The target is a GIY-YIG domain-containing protein from Pseudomonadota; GIY-YIG domains are best known from nucleases.

Target sequence: MKPAQPWYLYLIECVDGSIYTGITVDLEARYAAHQNGHGARYTRSHPPARLLGFETHPDRSSASKAEHRTKKLSAPEKRRLADTLQQCENPAMG

The site is a mixed surface. Helical residues Leu27, Glu28, Glu77, Arg80, Leu81, Thr84 and Gln86 lie beside a strand running from Leu51 to His57, and the loop from Gln87 to Glu89 borders both. It therefore offers greasy patches, acidic side chains and exposed backbone.

The binder is an antibody Fv. H: marks its heavy chain and L: its light chain; unprefixed residues belong to the target. Numbering is sequential along each chain, not an antibody scheme. All structures and binding outcomes here are computed, not measured.

Starting binder: VH: EVKLEESGGGLVQPGRSMKLSCVASGFDVKNYYANWVRQSPEKGLEWIAQIKVKLLGYETYYSDSVKGRFTISRDDSKSSVYLQMKNLRSEDMGIYYCTWSNSYSDNWGQGTSVTVSS VL: DVVMTQTPLSLPVSLGDQASISCRSSQSLLLINGITLLHWYLQKPGQSPKLLIHRASNRASGVPDRFSGSGSGTDFTLKISRVEAEDLGVYFCSQNLNHTYTFGGGTKLELK

Backbone model:
């Protein structure tokens, strides 16, 4: 049995150097929406430059908890997290 | 059913080249990282290379032992990852595994054998 | 590079014994977000390695609760509370700090 639909925590570097944190079930579609100005109010005012990293979660609750923790971090801390999240392809909350 | 099929191994002379392939089936590879890991009696398990996903620019990372000689690449439309090996040495001999990993799956192939004859 | 040192190299046991395997890293594997990038694999004879424990203490899906991982920083332990025949094989620890991986040299769990 394949896992149910995973949720992704993701971090976007914006062109102004700020970092947007979000969650989604479809990384590619969500990132494209941010690029088009249809993703979030924040990224309309702070255009995305690139995806910094993402983390796979088994459900929305797990991803939402990680999102809350991540939003409290400074921009340098978020950058370090994004880099290490790419290295952690195992469940954080499993 | 998840399956990984490695191919391209075999006997090769020192200094020559070889290309390994790995085809995945039973899942969409889009958000999986792909790796090559080799195993030998002398060194045990040794990670060789990783390639990230399209949204991360397909960034690649290599162990120091193969940097400049080996190239990892992927083709998501064919659900495949490749390892181009150039200037092979006796220390490159072993069983080469491909892996495809995310939070729910840590998938390893059965391995393909690379023998570098002296 | 982060060096991973496993002890012992060979661990002879009788079925039903408790077993304990040590892994030590040359650098701390603990990240700012509390995650520890230390994993354990089991390779049974004739098979490829399979993930057993991830992030120091989390059992992978389908792994029995007789397996437990502990430790933080640089010192890690895998314990098997009652060894069964299916547990025999070679155990590896691994780390993946800074987008690269290293593995320990392995510990062979084998019958006396």
């Amino acid at each position: 049995m394949k896992p149910a639909q995973p949720w992704y925590l993701y971090l976007i570097e914006c062109v102004d150097g700020s970092i947007y944190t979000g969650i989604t079930v479809d990384l590619e579609a969500r990132y494209a929406a941010h690029q088009n100005g249809h993703g979030a109010r924040y990224t309309r005012s702070h255009p995305p430059a690139r995806l910094l990293g993402f983390e796979t979660h088994p459900d929305r609750s797990s991803a939402s908890k990680a999102e809350h923790r991540t939003k409290k971090l400074s921009a340098p801390e978020k950058r370090r997290l994004a880099d290490t999240l790419q290295q952690c392809e195992n469940p954080a909350m499993g | 059913e998840v399956k990984l099929e490695e191919s391209g191994g075999g006997l090769v002379q020192p200094g020559r080249s070889m290309k390994l392939s790995c085809v995945a089936s039973g899942f969409d590879v889009k958000n999986y990282y792909a790796n090559w890991v080799r195993q030998s009696p002398e060194k045990g398990l040794e990670w060789i290379a990783q390639i990230k996903v399209k949204l991360l620019g397909y960034e690649t990372y290599y162990s120091d032992s193969v940097k400049g000689r080996f190239t990892i690449s992927r083709d998501d439309s064919k659900s495949s990852v490749y390892l181009q090996m150039k200037n092979l040495r006796s220390e490159d001999m072993g069983i080469y595994y491909c892996t495809w990993s995310n939070s729910y799956s840590d998938n390893w192939g059965q391995g393909t054998s690379v023998t570098v004859s002296s | 590079d982060v060096v991973m040192t496993q002890t012992p190299l060979s661990l002879p046991v009788s079925l039903g014994d408790q077993a304990s395997i040590s892994c030590r890293s040359s650098q701390s594997l603990l990240l700012i977000n509390g995650i520890t990038l230390l994993h354990w694999y089991l390779q049974k004879p004739g098979q490829s390695p399979k993930l057993l424990i991830h992030r120091a203490s989390n059992r992978a899906s389908g792994v029995p609760d007789r397996f437990s991982g502990s430790g933080s920083g640089t010192d890690f332990t895998l314990k098997i509370s009652r060894v069964e025949a299916e547990d025999l094989g070679v155990y590896f620890c691994s780390q993946n700090l800074n987008h690269t991986y290293t593995f320990g040299g392995g510990t062979k769990l084998e019958l006396k």

Each step applies its replacements to the reference, the best design so far. A variant becomes the new reference only if it is predicted to bind better.

**Step 1: H:Leu55Phe and L:His39Tyr**

After H:Leu55Phe in CDR-H2 and L:His39Tyr in CDR-L1, the binder is predicted to hold on to the target more loosely than the reference does, and the reference stays. H:Leu55 packs against Leu27, Glu28 and Leu51, while L:His39 only grazes Asn90. The model finds no reliable placement for the variant, so its contacts cannot explain the loss.

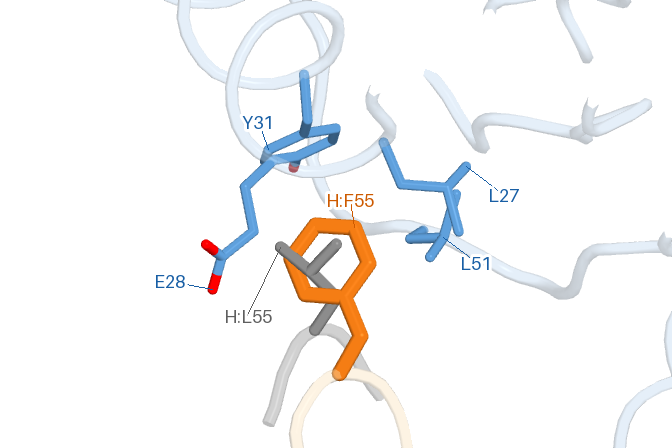
H:Leu55Phe, shown with target residues Leu27, Glu28, Tyr31 and Leu51; old side chain gray, new one orange, target residues blue. The close-ups each come from a single predicted structure, whose polar contacts are dashed; the description keeps to bonds found in a majority of the models.

**Step 2: H:Tyr33Asp and H:Lys52Ile**

With H:Tyr33Asp in CDR-H1 and H:Lys52Ile in CDR-H2, the modelled complex is less stable, and the reference is kept. H:Tyr33 packs on Phe54, Gln86 and Glu89 and hydrogen-bonds to the backbone of Gln86; H:Lys52 lies near Gln86. The variant's placement is again unreliable. One plausible reason is that a small acidic side chain cannot replace an aromatic ring beside Phe54.

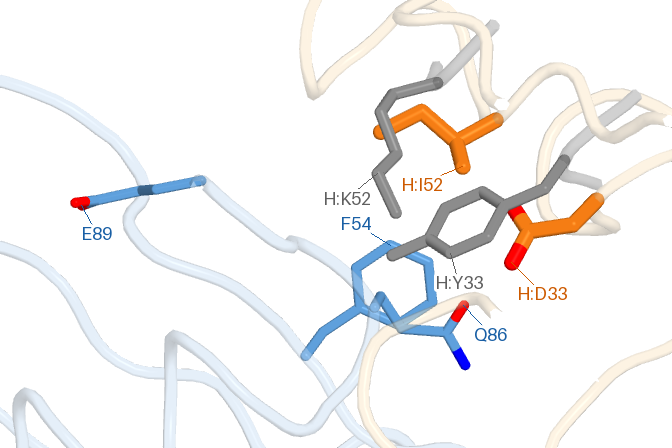
H:Tyr33Asp and H:Lys52Ile, shown with target residues Phe54, Gln86 and Glu89.

**Step 3: L:Asn33Leu and L:Leu97Ile**

If L:Asn33Leu in CDR-L1 and L:Leu97Ile in CDR-L3 were made, binding would probably be improved, so this variant becomes the reference. L:Asn33 packs on Leu81 alone, whereas L:Leu33 reaches both Leu73 and Leu81. L:Ile97 stays at the margin of Gln87, as L:Leu97 does. A greasy side chain probably suits this leucine-lined spot better than a polar one, though the pair was not separated.

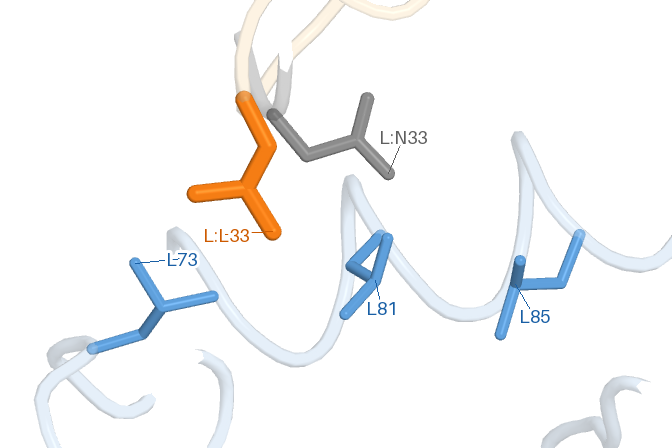
L:Asn33Leu, shown with target residues Leu73, Leu81 and Leu85.

**Step 4: H:Gln50Arg and H:Leu56Ile**

The variant with H:Gln50Arg and H:Leu56Ile, both in CDR-H2, is predicted to lose affinity for the target, and the reference stands. H:Arg50 gains a hydrogen bond to the backbone of Gln87, where H:Gln50 has no steady contact. H:Ile56 still packs on Phe54 and Gln86 but gives up Leu51. That lost greasy contact may outweigh the new polar one.

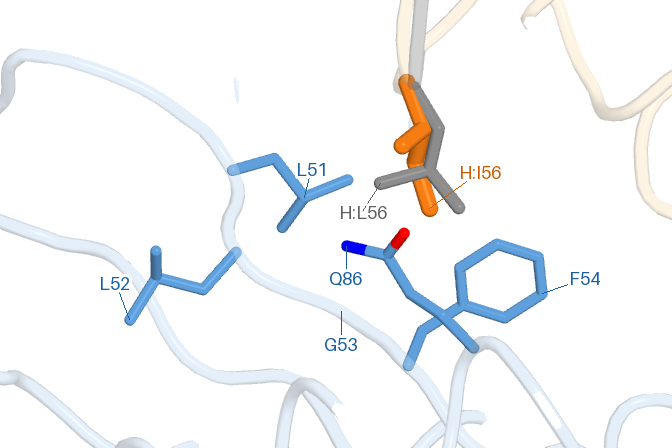
H:Leu56Ile, shown with target residues Leu51, Leu52, Gly53, Phe54 and Gln86.

**Step 5: H:Tyr33Trp and L:Leu33Ser**

After H:Tyr33Trp in CDR-H1 and L:Leu33Ser in CDR-L1, the binder is predicted to hold on less tightly than the reference, which is retained. H:Tyr33 packs on Phe54 and Gln86; H:Trp33 sits against Asn90 instead. L:Ser33 loses Leu73 and Leu81 altogether. The larger ring probably fits the tyrosine's place poorly, and serine is too small and polar for the leucines, but the two effects cannot be divided.

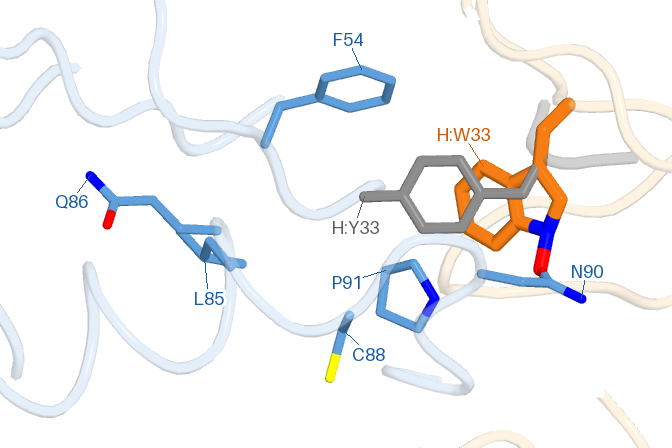
H:Tyr33Trp, shown with target residues Phe54, Leu85, Gln86, Cys88, Asn90 and Pro91.

**Step 6: H:Tyr33Glu and L:Leu33Lys**

With H:Tyr33Glu and L:Leu33Lys, the complex is predicted to be far less stable, and the reference does not change. H:Glu33 keeps Gln86 but leaves Phe54, while L:Lys33 abandons Leu73 and Leu81. The binder shifts, and new backbone hydrogen bonds from CDR-H3 to Gln86 and Cys88 do not compensate. Both replacements put charge where greasy contact was, a likely reason for the large loss.

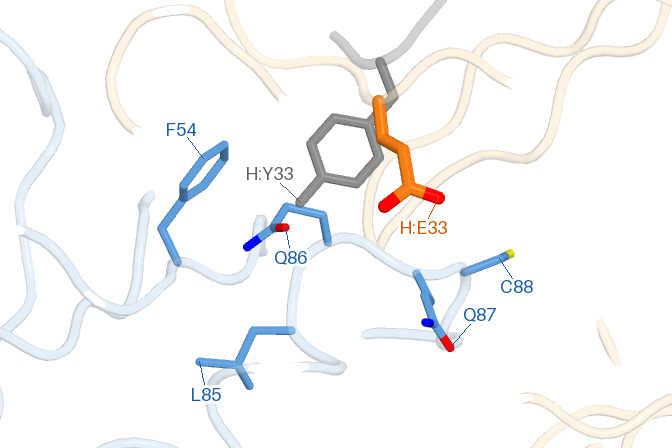
H:Tyr33Glu, shown with target residues Phe54, Leu85, Gln86, Gln87 and Cys88.

**Step 7: H:Tyr104His and L:Leu37Tyr**

If H:Tyr104His in CDR-H3 and L:Leu37Tyr in CDR-L1 were made, binding would probably be compromised; the reference remains. H:Tyr104 packs on Pro6, Thr56, His57 and Pro58 and hydrogen-bonds to the backbone of His57 and Pro58. H:His104 keeps only the packing on Thr56 and Pro58. L:Tyr37 trades Gln87 for Thr84 and holds Cys88. The smaller ring's reduced contact may contribute.

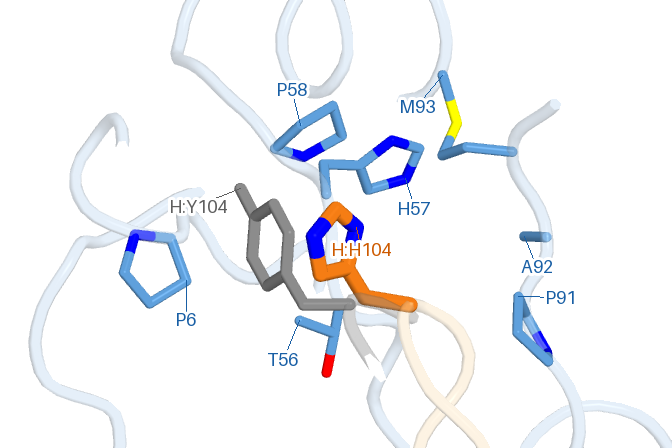
H:Tyr104His, shown with target residues Pro6, Thr56, His57, Pro58, Pro91, Ala92 and Met93.

**Step 8: H:Ser101Glu and L:Thr100Ser**

The variant with H:Ser101Glu in CDR-H3 and L:Thr100Ser in CDR-L3 is predicted to gain affinity by a large margin, and it becomes the new reference. H:Ser101 packs on Glu89; H:Glu101 hydrogen-bonds to Gln87 instead. As the pose shifts, H:Tyr33 and H:Gln50 also engage Gln87, and H:Asp106 no longer sits close to the like-charged Glu89. L:100 touches nothing steadily before or after. The longer polar side chain probably helps by reaching Gln87, but its effect is not isolated.

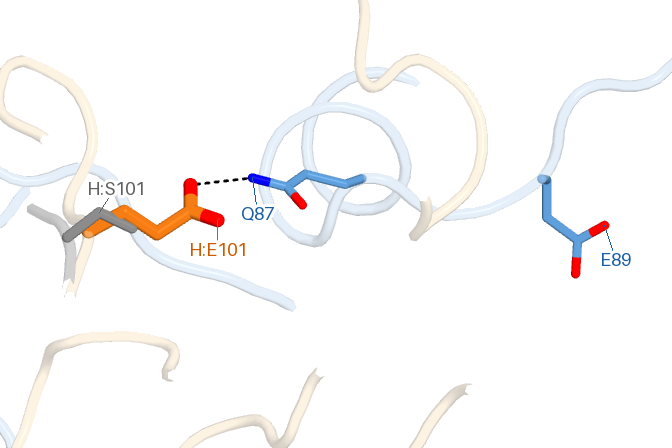
H:Ser101Glu, shown with target residues Gln87 and Glu89.

**Step 9: H:Ser103Arg and L:Leu31Tyr**

After H:Ser103Arg in CDR-H3 and L:Leu31Tyr in CDR-L1, the binder is predicted to hold on much more loosely than the reference, which stays. H:Ser103 packs on Thr56 and hydrogen-bonds to its backbone. H:Arg103 gains a salt bridge with Glu55, and L:Tyr31 adds Arg80 to Thr84. Yet the pose shifts, and the H:Lys30 salt bridge with Glu28 and the H:Gln50 bond to Gln87 disappear. Arginine's bulk may force this costly rearrangement.

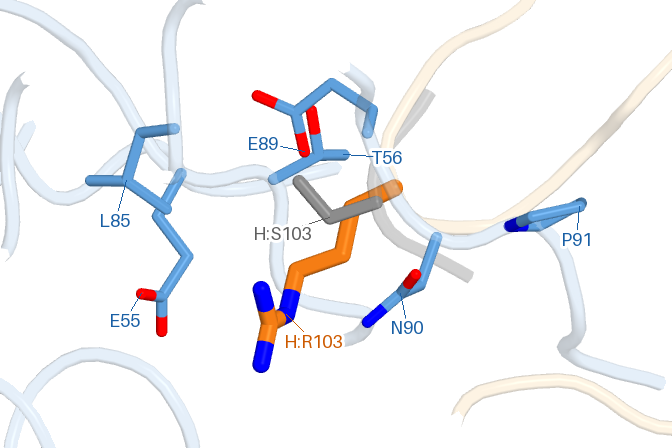
H:Ser103Arg, shown with target residues Glu55, Thr56, Leu85, Glu89, Asn90 and Pro91.

**Step 10: H:Tyr104Lys and L:Ile97Leu**

With H:Tyr104Lys in CDR-H3 and L:Ile97Leu in CDR-L3, the modelled complex is far less stable, and the reference is kept. H:Tyr104 packs on Thr56, His57 and Pro58; H:Lys104 merely approaches Ala4. L:Leu97 remains peripheral. The pose moves, and H:Tyr33, H:Gln50 and H:Glu101 all lose Gln87. A flexible charged chain is probably a poor substitute for the aromatic ring here.

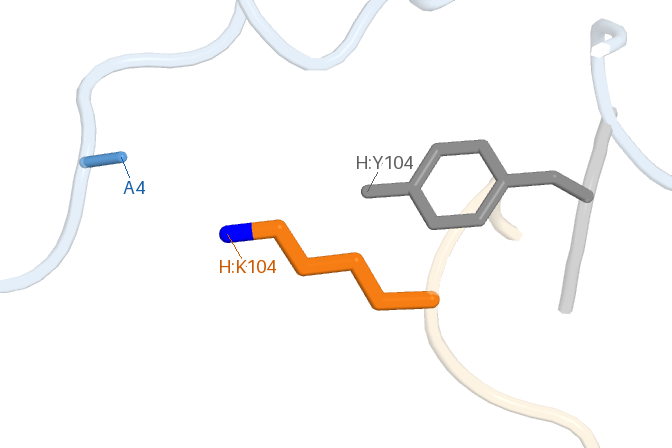
H:Tyr104Lys, shown with target residue Ala4, the old binder laid onto the new pose.

**Step 11: H:Lys54Tyr and L:Ile32Tyr**

If H:Lys54Tyr in CDR-H2 and L:Ile32Tyr in CDR-L1 were made, binding would probably be severely compromised, so the reference stands. H:Lys54 forms a salt bridge with Glu28, which H:Tyr54 hardly meets. L:Ile32 packs on Glu77, Arg80 and Leu81; L:Tyr32 keeps Arg80 only. Losing the positive charge opposite Glu28 is a likely part of the cost.

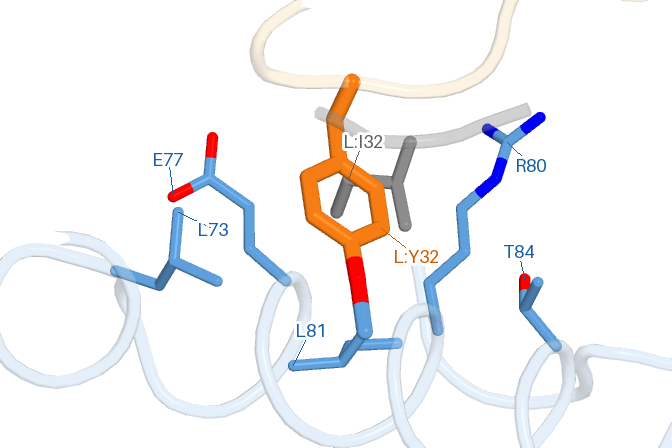
L:Ile32Tyr, shown with target residues Leu73, Glu77, Arg80, Leu81 and Thr84.

**Step 12: L:Asn96Thr and L:His99Leu**

The variant with L:Asn96Thr and L:His99Leu, both in CDR-L3, is predicted to keep roughly the affinity of the reference, which is not replaced. L:Thr96 gains packing and a hydrogen bond at Gln87. L:Leu99 keeps its backbone pairing with Gln87 and its packing on Gln87 and Cys88, but loses the side-chain hydrogen bond. H:Tyr33 and H:Gln50 also let go of Gln87. Gains and losses may simply balance.

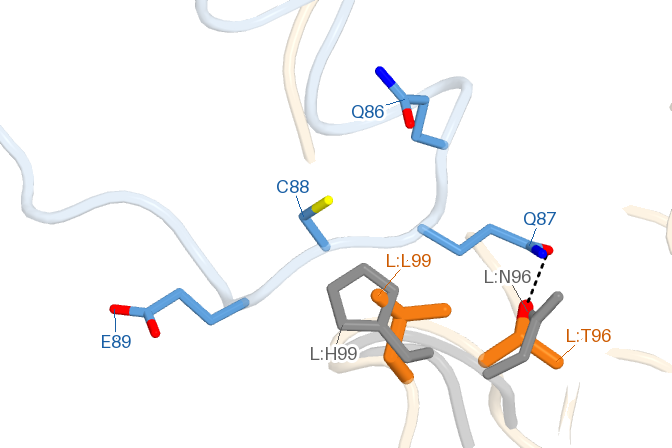
L:His99Leu and L:Asn96Thr, shown with target residues Gln86, Gln87, Cys88 and Glu89.

**Step 13: H:Leu56Met and L:Leu33Tyr**

After H:Leu56Met in CDR-H2 and L:Leu33Tyr in CDR-L1, the binder is predicted to hold on far more loosely than the reference, which remains. H:Leu56 packs on Leu51, Phe54 and Gln86, but H:Met56 keeps only Phe54. L:Tyr33 leaves Leu73 and Leu81 without a steady partner. The pose shifts, and H:Gln50 and H:Glu101 lose Gln87. Greasy contact shrinks on both chains, which probably matters.

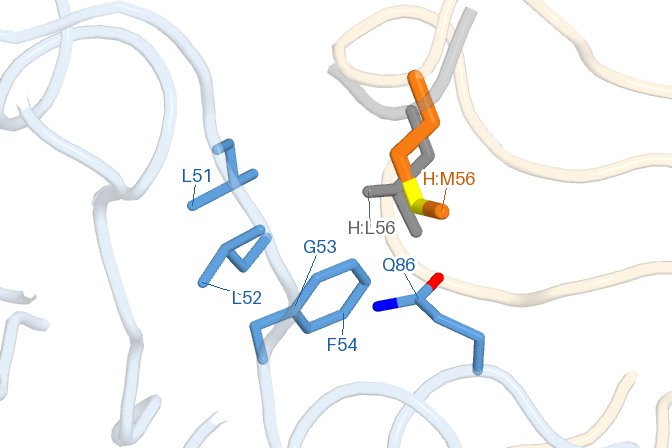
H:Leu56Met, shown with target residues Leu51, Leu52, Gly53, Phe54 and Gln86.

**Step 14: H:Tyr104Ser and L:Tyr101Asp**

With H:Tyr104Ser in CDR-H3 and L:Tyr101Asp in CDR-L3, the complex is predicted to be about equally stable, and the reference is unchanged. H:Ser104 gives up Thr56, His57 and Pro58 entirely, and L:Asp101 drops a marginal contact with Gln87. The only gain is L:Asn96 packing on Gln87. These contacts do not explain why so little is lost.

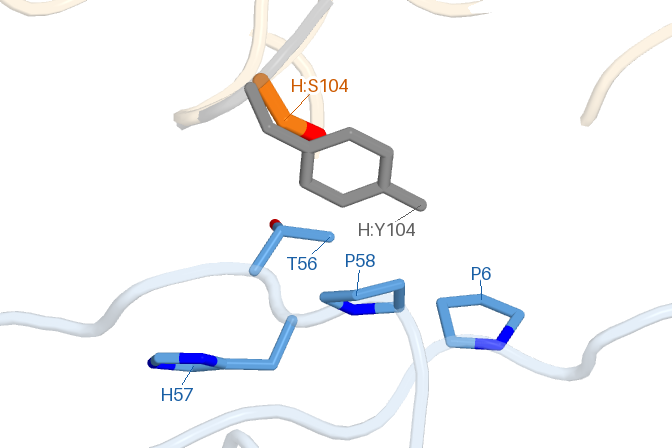
H:Tyr104Ser, shown with target residues Pro6, Thr56, His57 and Pro58.

**Step 15: H:Ser103Val and L:Leu31Asn**

The variant with H:Ser103Val in CDR-H3 and L:Leu31Asn in CDR-L1 is predicted to lose much of its affinity, and the reference stays. H:Ser103 hydrogen-bonds to the Thr56 backbone and packs there; H:Val103 only skirts Glu89. L:Asn31 loses Thr84, and the binder adopts a different pose. Valine cannot make the serine's side-chain hydrogen bond, a probable contributor.

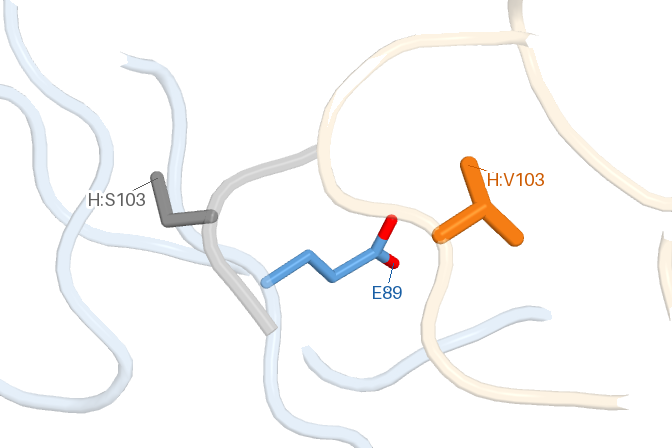
H:Ser103Val, shown with target residue Glu89, the old binder laid onto the new pose.

**The final design**

The best design is the one from step 8, carrying L:Asn33Leu, L:Leu97Ile, H:Ser101Glu and L:Thr100Ser. It is predicted to bind far better than the starting binder.

Final binder: VH: EVKLEESGGGLVQPGRSMKLSCVASGFDVKNYYANWVRQSPEKGLEWIAQIKVKLLGYETYYSDSVKGRFTISRDDSKSSVYLQMKNLRSEDMGIYYCTWENSYSDNWGQGTSVTVSS VL: DVVMTQTPLSLPVSLGDQASISCRSSQSLLLILGITLLHWYLQKPGQSPKLLIHRASNRASGVPDRFSGSGSGTDFTLKISRVEAEDLGVYFCSQNINHSYTFGGGTKLELK

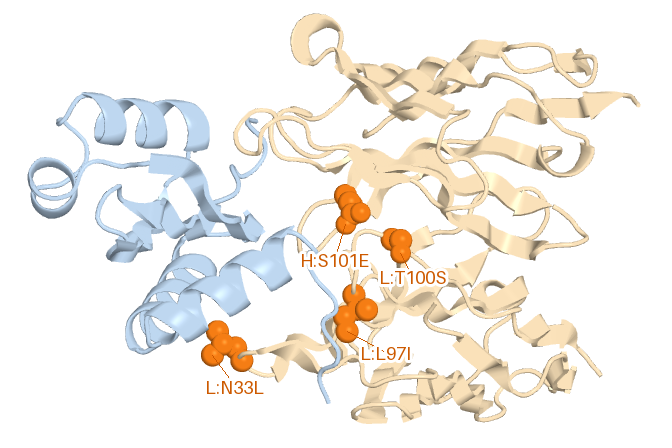
The whole final complex, target pale blue and binder pale orange, with the side chains that differ from the start as orange spheres.

**What this target wants from a binder**

The predictions favor leucine at H:55 and H:56, against Leu27, Leu51 and Phe54; isoleucine and methionine at H:56 both coincide with losses. Tyrosine is favored at H:33, where acids and tryptophan fare worse. Lysines at H:30 and H:54 suit Glu28. A small polar serine at H:103 suits the Thr56 backbone, while H:Glu101 reaches Gln87.

On the light chain, leucine at L:33 matches Leu73 and Leu81; serine, lysine and tyrosine there all accompany losses. L:Leu31 and L:Ile32 add greasy contact around Thr84 and Leu81. L:96 and L:99 appear tolerant, at least as a pair. H:104 is ambiguous: histidine and lysine accompany losses, yet serine does not.

What to avoid, on these predictions, is charge or lost greasy surface at the leucine contacts, and bulk at H:103, even when it brings a new salt bridge. Because replacements came in pairs, each lesson about a single position remains tentative.